# Nanobody design against a bacterial Nudix hydrolase domain-containing protein

Target sequence: MSFHYVVRSVVLSENQLLAVRVVGDDKFFLPGGHIEFGEPAKHALRREFQEELGITADVGAFLGAVENEWMEKSERQCEVNLLFTASSPNLVASELVISKEPHLEFLWLPLTEQGLASLYPPSLRTWLVSLAGQKINLENTELVAFWGSDLVKGN

Starting nanobody (the binder), numbered sequentially: QVQLAETGGGLVQPGGARTLSCAASESDFSKLIMGWYRQAPGKPRELVAEIFPDGKTYYGDSLKGRFTISRDNAANTVNLQMNNLAPEDTALYYCNAVSVRIFGFRKYWGQGTQVTVSS

Structure prediction before any mutation:
């Protein structure tokens, strides 16, 4: 059994969401990755953008968290994903986002139910769609943080 | 959990060659995407080479032709052959593994092995 500590980004442009997949896979995820021991979450997200895209991202406000799980070799894996806004002048929906890592492919997904049908974990989808047409600026941090879970137990 | 151990670093003369090796503690090694990254002082960590389970290889933009990645799935090892080394290649070299999940992927890192090319 393993527990994972992960940071993910919400990057929006023209009502589209930046997403990533392993080349050849049909499932998309928010860009980001594991937070290393002793590493602040925002630093981890900046590091992942530098490694994966070769850019310096502006990491903004904390948006909330999502939990998910999977099975690997008959062992349960659980993770928590910390969600932050992120942006860069070079991340605009009208342009291709080219990965520096050959195993990754970045795409802009429409911020709609249909556009996010392949985005994981699924509990993000409705919340992300609700952001359509809004400017995400959480420098005013009085907003209620998102909480989602795909750990289906106890009901 | 994937554990990675690098060997083969050290001091090298300009124009020299060196082979780095990485041993992995993973029974599903043949399903991992394996790679090498490097980090020079004060610089971000950058991709050097990556090798997929099917044997396809990819190299960082400035490294084509000098470096060769290979894997031995029976031995759970990945190697990086580095030729014609220059002072600019001085860095801490990290072995990397990417495990693809049903709903994500995870990177694993070794502790790194130092390669120093004397000026």
């Amino acid at each position: 059994m393993s527990f994972h500590y992960v940071v993910r980004s919400v990057v929006l442009s023209e009502n589209q969401l930046l997403a990533v997949r392993v080349v050849g896979d049909d499932k998309f995820f928010l860009p980001g990755g594991h937070i290393e021991f002793g590493e602040p979450a925002k630093h981890a997200l900046r590091r992942e953008f530098q490694e994966e895209l070769g850019i310096t991202a502006d990491v903004g406000a904390f948006l909330g968290a999502v939990e998910n799980e999977w099975m690997e070799k008959s062992e349960r894996q659980c993770e928590v994903n910390l969600l932050f806004t992120a942006s860069s002048p070079n991340l605009v929906a009208s342009e291709l986002v080219i990965s520096k890592e050959p195993h990754l492919e970045f795409l802009w997904l429409p911020l709609t139910e249909q556009g996010l049908a392949s985005l994981y974990p699924p509990s993000l989808r409705t919340w992300l769609v609700s952001l359509a047409g809004q400017k995400i600026n959480l420098e005013n941090t009085e907003l209620v943080a998102f909480w989602g879970s795909d750990l289906v137990k106890g009901n | 959990q994937v554990q990675l151990a690098e060997t083969g670093g050290g001091l090298v003369q300009p124009g020299g060659a060196r082979t780095l090796s990485c041993a992995a503690s993973e029974s599903d090694f043949s399903k991992l995407i394996m790679g090498w990254y490097r980090q020079a002082p004060g610089k971000p960590r950058e991709l050097v080479a990556e090798i997929f389970p099917d044997g396809k290889t990819y190299y960082g933009d400035s490294l084509k032709g000098r470096f060769t990645i290979s894997r031995d799935n029976a031995a759970n090892t990945v190697n990086l052959q580095m030729n014609n080394l220059a002072p600019e290649d001085t860095a801490l070299y990290y072995c990397n593994a990417v495990s693809v999940r049903i709903f994500g992927f995870r990177k694993y890192w070794g502790q790194g092995t130092q390669v120093t090319v004397s000026s």

All structures and binding effects described here are predicted by computation, and none is measured in a laboratory.

## CDR1 and CDR3

Q: What happens when the binder's CDR1 takes Glu26→Lys?

A: The change is predicted to be damaging. Glu26 forms a salt bridge with the target's Lys73, whereas lysine finds no steady partner and probably repels it. The binder's Asp28 also loses some contact with Lys73.

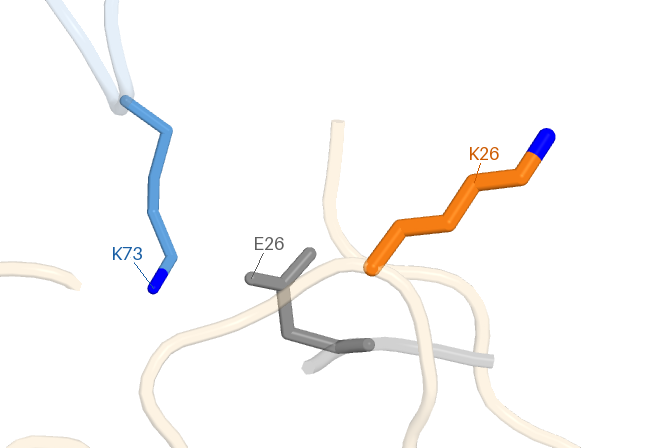
Glu26→Lys near target Lys73, with the old side chain gray, the new one orange and the target blue. The close-ups each come from a single predicted structure, whose polar contacts are dashed; a bond that most other predictions lack is treated as absent in the text.

Q: How does Ile102→Ser in CDR3 fare?

A: It is predicted to be advantageous, and this design becomes the current lead. Isoleucine rests against the target's Lys27, while serine makes a backbone hydrogen bond to it. A small polar residue may suit this edge better, though the binder's Lys107 loses salt bridges to target Glu48 and Glu52, so contacts only partly explain the gain.

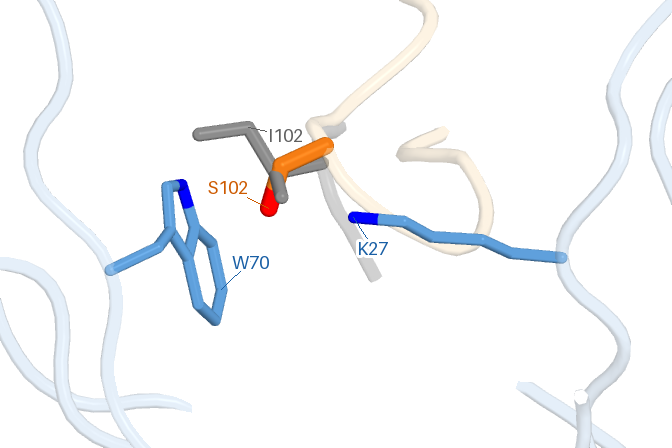
Ile102→Ser with target Lys27 and Trp70.

Q: With Ser102 carried forward, what does Val100→Glu do in CDR3?

A: The prediction is that it is damaging. Both side chains touch the target's Val22, but glutamate brings a charge to that nonpolar surface, near the target's acidic Asp25. This mismatch likely outweighs the salt bridges that the binder's Lys107 regains.

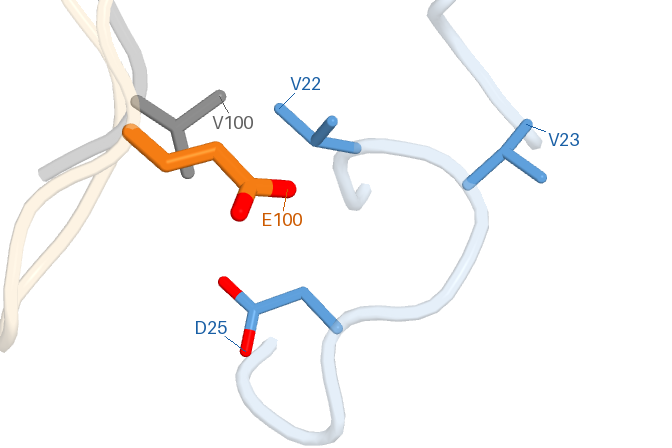
Val100→Glu with target Val22, Val23 and Asp25.

## CDR2 and the neighbouring loops

Q: What comes of Glu50→Gln in CDR2?

A: This change is predicted to be damaging. Glu50 lies against the target's Pro102 and His103 and hydrogen-bonds to both the side chain and backbone of His103. Glutamine keeps only the side-chain bond, suggesting that the site prefers a carboxylate, whose oxygens can both accept hydrogen bonds.

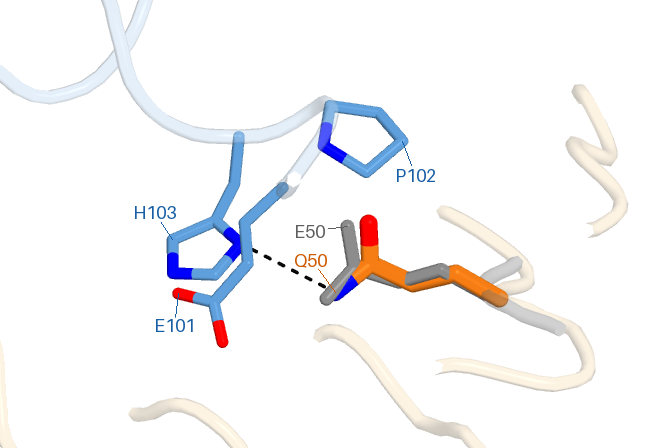
Glu50→Gln with target Glu101, Pro102 and His103.

Q: And Phe103→Leu in the binder's CDR3?

A: Leucine is predicted to be damaging here. Phenylalanine nestles among the target's Lys27, Asn68, Tyr120 and Pro121, of which leucine retains only Tyr120. Being hydrophobic seems insufficient without the reach and flat face of a ring.

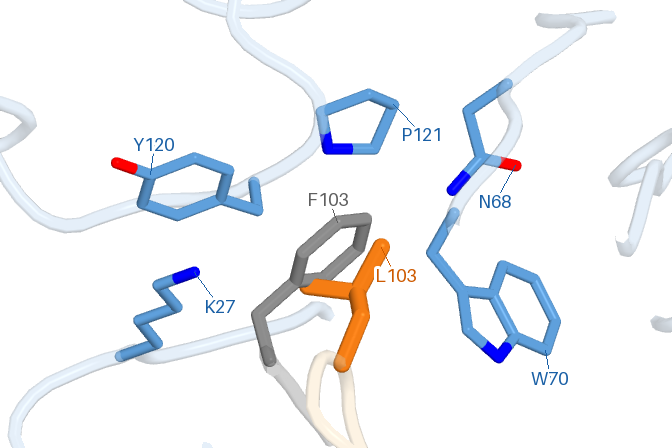
Phe103→Leu with target Lys27, Asn68, Trp70, Tyr120 and Pro121.

Q: What if Asp28→Leu in CDR1 is combined with Tyr58→Arg in CDR2?

A: Together they are predicted to be severely damaging. Leu28 still touches the target's Lys73 but cannot form aspartate's salt bridge, and Arg58 meets target Pro102 without tyrosine's ring. The binder's framework residues Tyr37, Pro44 and Arg45 also lose contacts. Neither change is tested alone, so the blame cannot be divided.

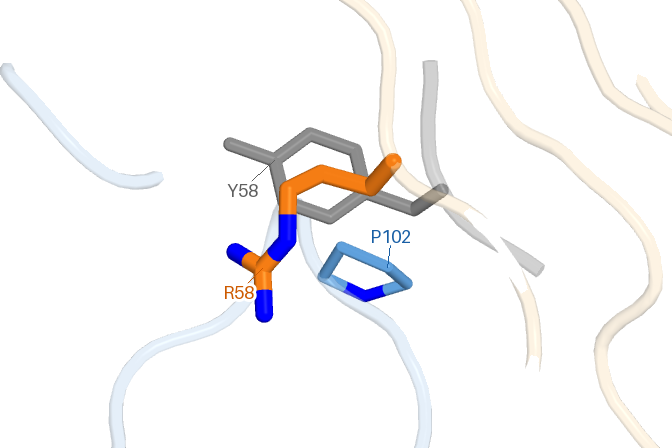
Tyr58→Arg with target Pro102.

Q: What is the effect of Phe52→Ser in CDR2?

A: It is predicted to be damaging. The phenylalanine ring covers the target's Pro102 and His103, while serine makes no lasting contact. It is probably too short to reach them.

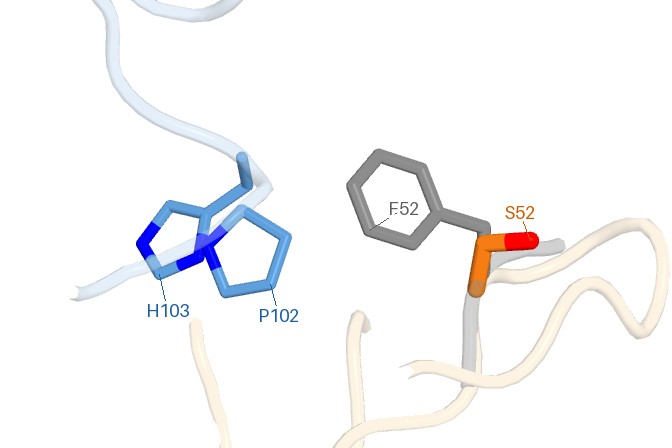
Phe52→Ser with target Pro102 and His103.

## Along CDR3, with CDR1

Q: How does Phe105→Tyr in CDR3 compare with the current lead?

A: Tyrosine is predicted to be advantageous and joins Ser102 in the current lead. It keeps phenylalanine's contacts with the target's Val22, Phe29 and Leu104 and adds a hydrogen bond to target Glu52. The site appears to reward a side chain that spans the nonpolar patch and ends in a hydrogen-bond donor.

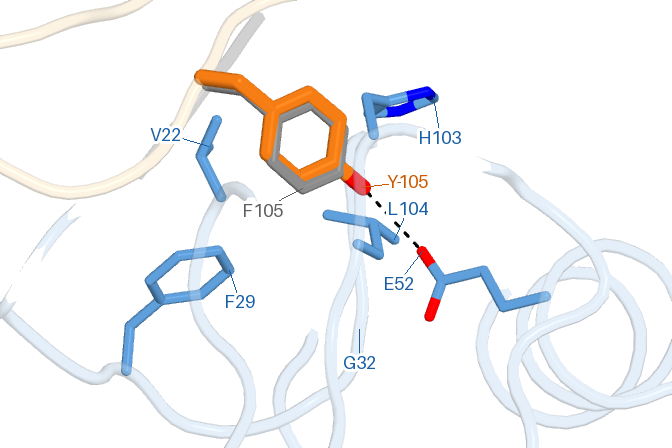
Phe105→Tyr with target Val22, Phe29, Glu52 and Leu104.

Q: What about Ser27→Thr in CDR1 together with Lys107→Arg in CDR3?

A: The pair is predicted to be tolerated, with no clear gain, and is not kept. Threonine preserves serine's hydrogen bond to the target's Lys73, and arginine preserves lysine's salt bridge to target Glu101. Each supplies much the same chemistry as before.

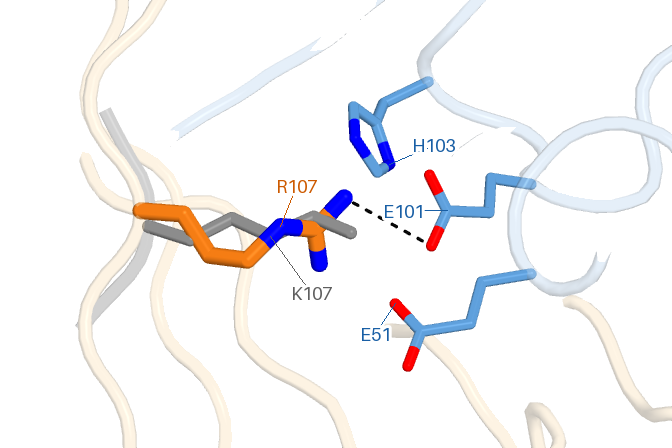
Lys107→Arg with target Glu51, Glu101 and His103.

Q: What does Phe103→Asn do in the binder's CDR3?

A: Asparagine is predicted to be damaging. It touches the target's Trp70 but gives up Lys27, Asn68, Tyr120 and Pro121, and the binder's Arg101 loses its salt bridge to target Glu79. As with leucine, the likely problem is a side chain too small to replace the ring.

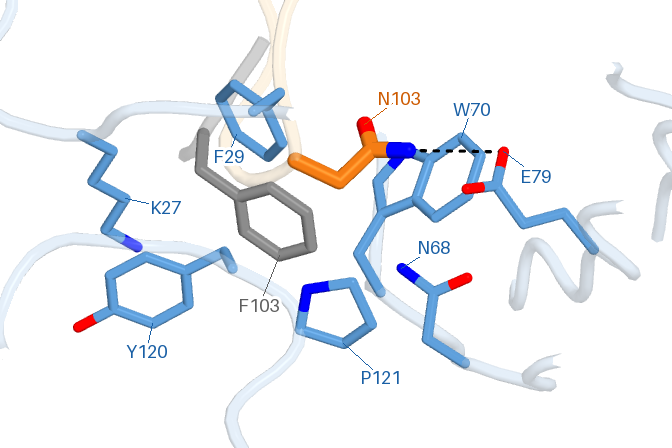
Phe103→Asn with target Lys27, Asn68, Trp70, Tyr120 and Pro121.

Q: How do Val100→Ile and Ser102→Glu fare together in CDR3?

A: The combination is predicted to be damaging. Isoleucine touches the target's Val22 as valine does. Ser102 only grazes target Asp25, Lys27 and Trp70 in the current lead, and glutamate only brushes the latter two. An acid near Asp25 may be unwelcome, but the contacts give no clear explanation.

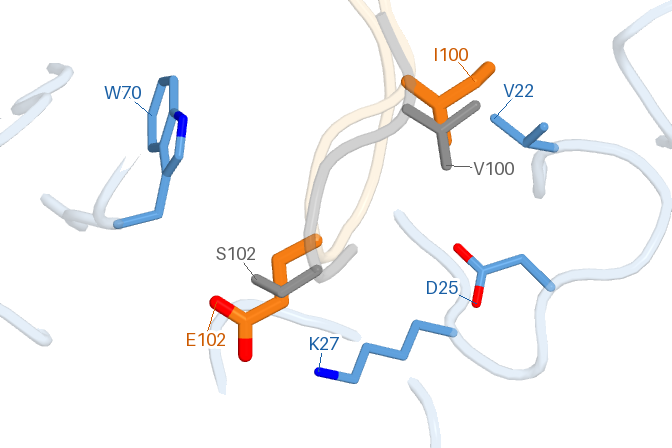
Val100→Ile and Ser102→Glu with target Val22, Asp25, Lys27 and Trp70.

## CDR3 around the target's Trp70

Q: What follows from Arg101→Leu in the binder?

A: It is predicted to be tolerated, leaving the current lead in place. Arginine lies against the target's Trp70 and forms a salt bridge with Glu79, but sits close to the like-charged Arg8. Leucine touches target Trp70 and Glu72, so losing the attraction may be offset by losing the repulsion. CDR1 also rearranges its bonds to target Lys73.

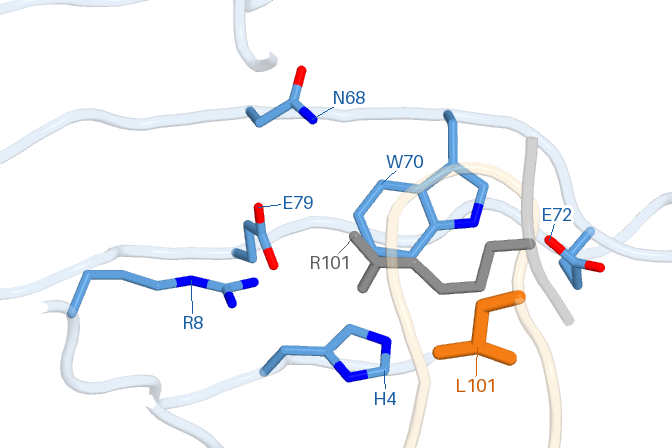
Arg101→Leu with target Arg8, Trp70, Glu72 and Glu79.

Q: What happens with Ser99→Val and Arg101→His in the binder?

A: This design's changes are predicted to be damaging. Position 99 hardly reaches the target's Glu72 either way. Histidine keeps target Trp70 but loses the Glu79 salt bridge, and the binder's Phe103 leaves target Lys27. Leucine gives up the same bridge without a net cost, so the cause remains uncertain.

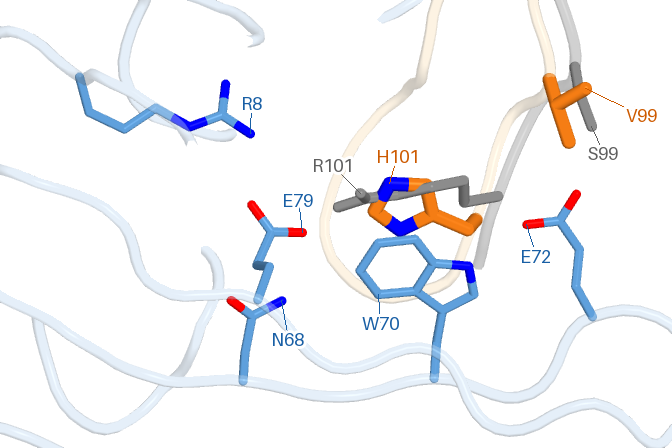
Ser99→Val and Arg101→His with target Arg8, Trp70, Glu72 and Glu79.

Q: And if the binder takes both Arg101→Tyr and Phe103→Tyr?

A: They are predicted to be tolerated, and the current lead stands. Tyr101 trades the Glu79 salt bridge for contact with the target's His4 and Glu72, while keeping Trp70. Tyr103 holds target Tyr120 and Pro121 and exchanges Lys27 and Asn68 for Trp70. This fits a preference for a ring at 103, although the changes could be offsetting each other.

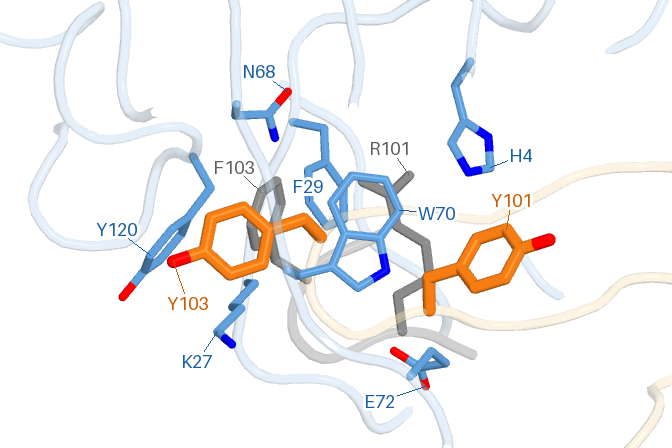
Arg101→Tyr and Phe103→Tyr with target His4, Trp70, Glu72 and Tyr120.

## CDR2 and CDR3

Q: What results from Tyr58→Pro in CDR2 with Tyr108→Leu in CDR3?

A: The prediction is that they are severely damaging. Pro58 still touches the target's Pro102, but lacks an aromatic face and may distort the binder's backbone. Leu108 loses tyrosine's hydrogen bond to target Glu72, and the binder's Phe103 slips from target Lys27 and Pro121. Both designs that replace Tyr58 suffer heavily, but each includes another change.

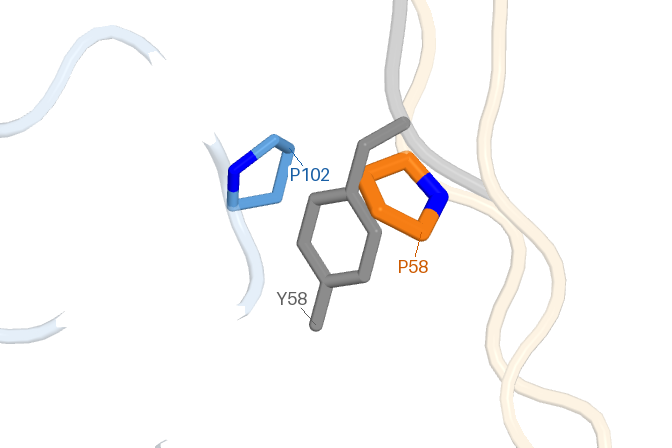
Tyr58→Pro with target Pro102.

Q: How does Val100→Ile fare alongside Tyr105→Arg in CDR3?

A: The pair is predicted to be advantageous, and both changes enter the current lead. Ile100 keeps the contact with the target's Val22. Arg105 retains target Val22 and Leu104, loses Phe29, forms salt bridges with Glu52 and Glu101, and hydrogen-bonds to His103. The binder's Lys107 also gains bridges to target Glu48 and Glu51. A long, positive side chain plausibly suits this acidic cluster, though neither change is isolated.

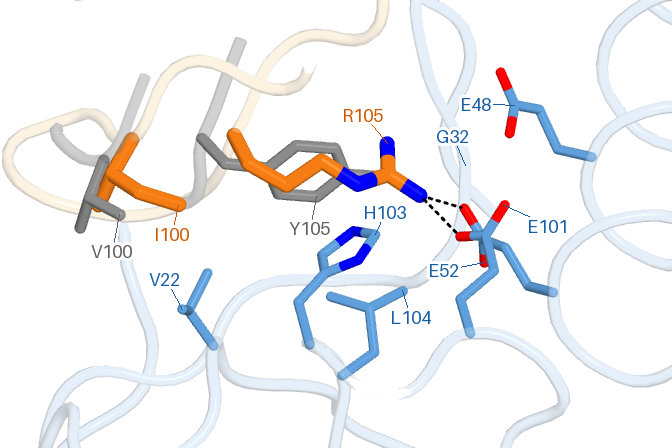
Val100→Ile and Tyr105→Arg with target Val22, Glu52, Glu101, His103 and Leu104.

## The whole interface

The best design carries Val100→Ile, Ile102→Ser and Phe105→Arg, the last by way of tyrosine. It is predicted to be far better than the starting nanobody, and its interface is modelled with confidence.

Best design: QVQLAETGGGLVQPGGARTLSCAASESDFSKLIMGWYRQAPGKPRELVAEIFPDGKTYYGDSLKGRFTISRDNAANTVNLQMNNLAPEDTALYYCNAVSIRSFGRRKYWGQGTQVTVSS

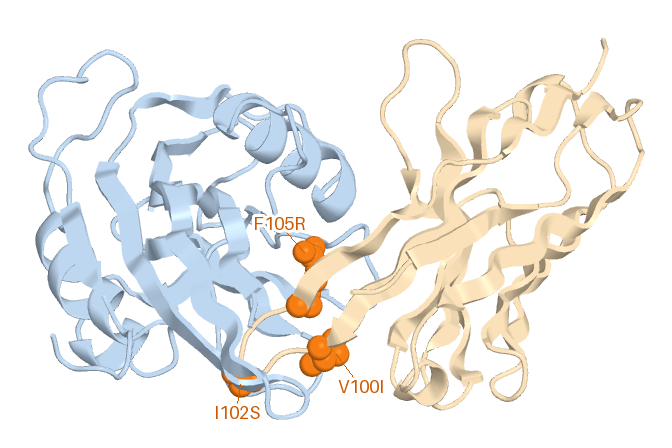
The final complex, with the target pale blue, the binder pale orange and side chains that differ from the start as orange spheres.

The predictions favor a binder that meets the target's acidic cluster of Glu48, Glu51, Glu52 and Glu101 with positive side chains at 105 and 107. Position 105 does best with a nonpolar stretch against target Val22 and Leu104 and a donor at its tip. They also favor an aromatic ring at binder position 103, against target Tyr120 and Pro121, and binder Glu50, Phe52 and probably Tyr58 around target Pro102 and His103.

Elsewhere on the binder, they favor a branched nonpolar residue at 100, a small serine at 102 and acidic CDR1 residues facing target Lys73, while 101 allows some variety. They disfavor lysine at 26, glutamine at 50, glutamate at 100 and possibly 102, and smaller side chains in place of the rings at 52 and 103.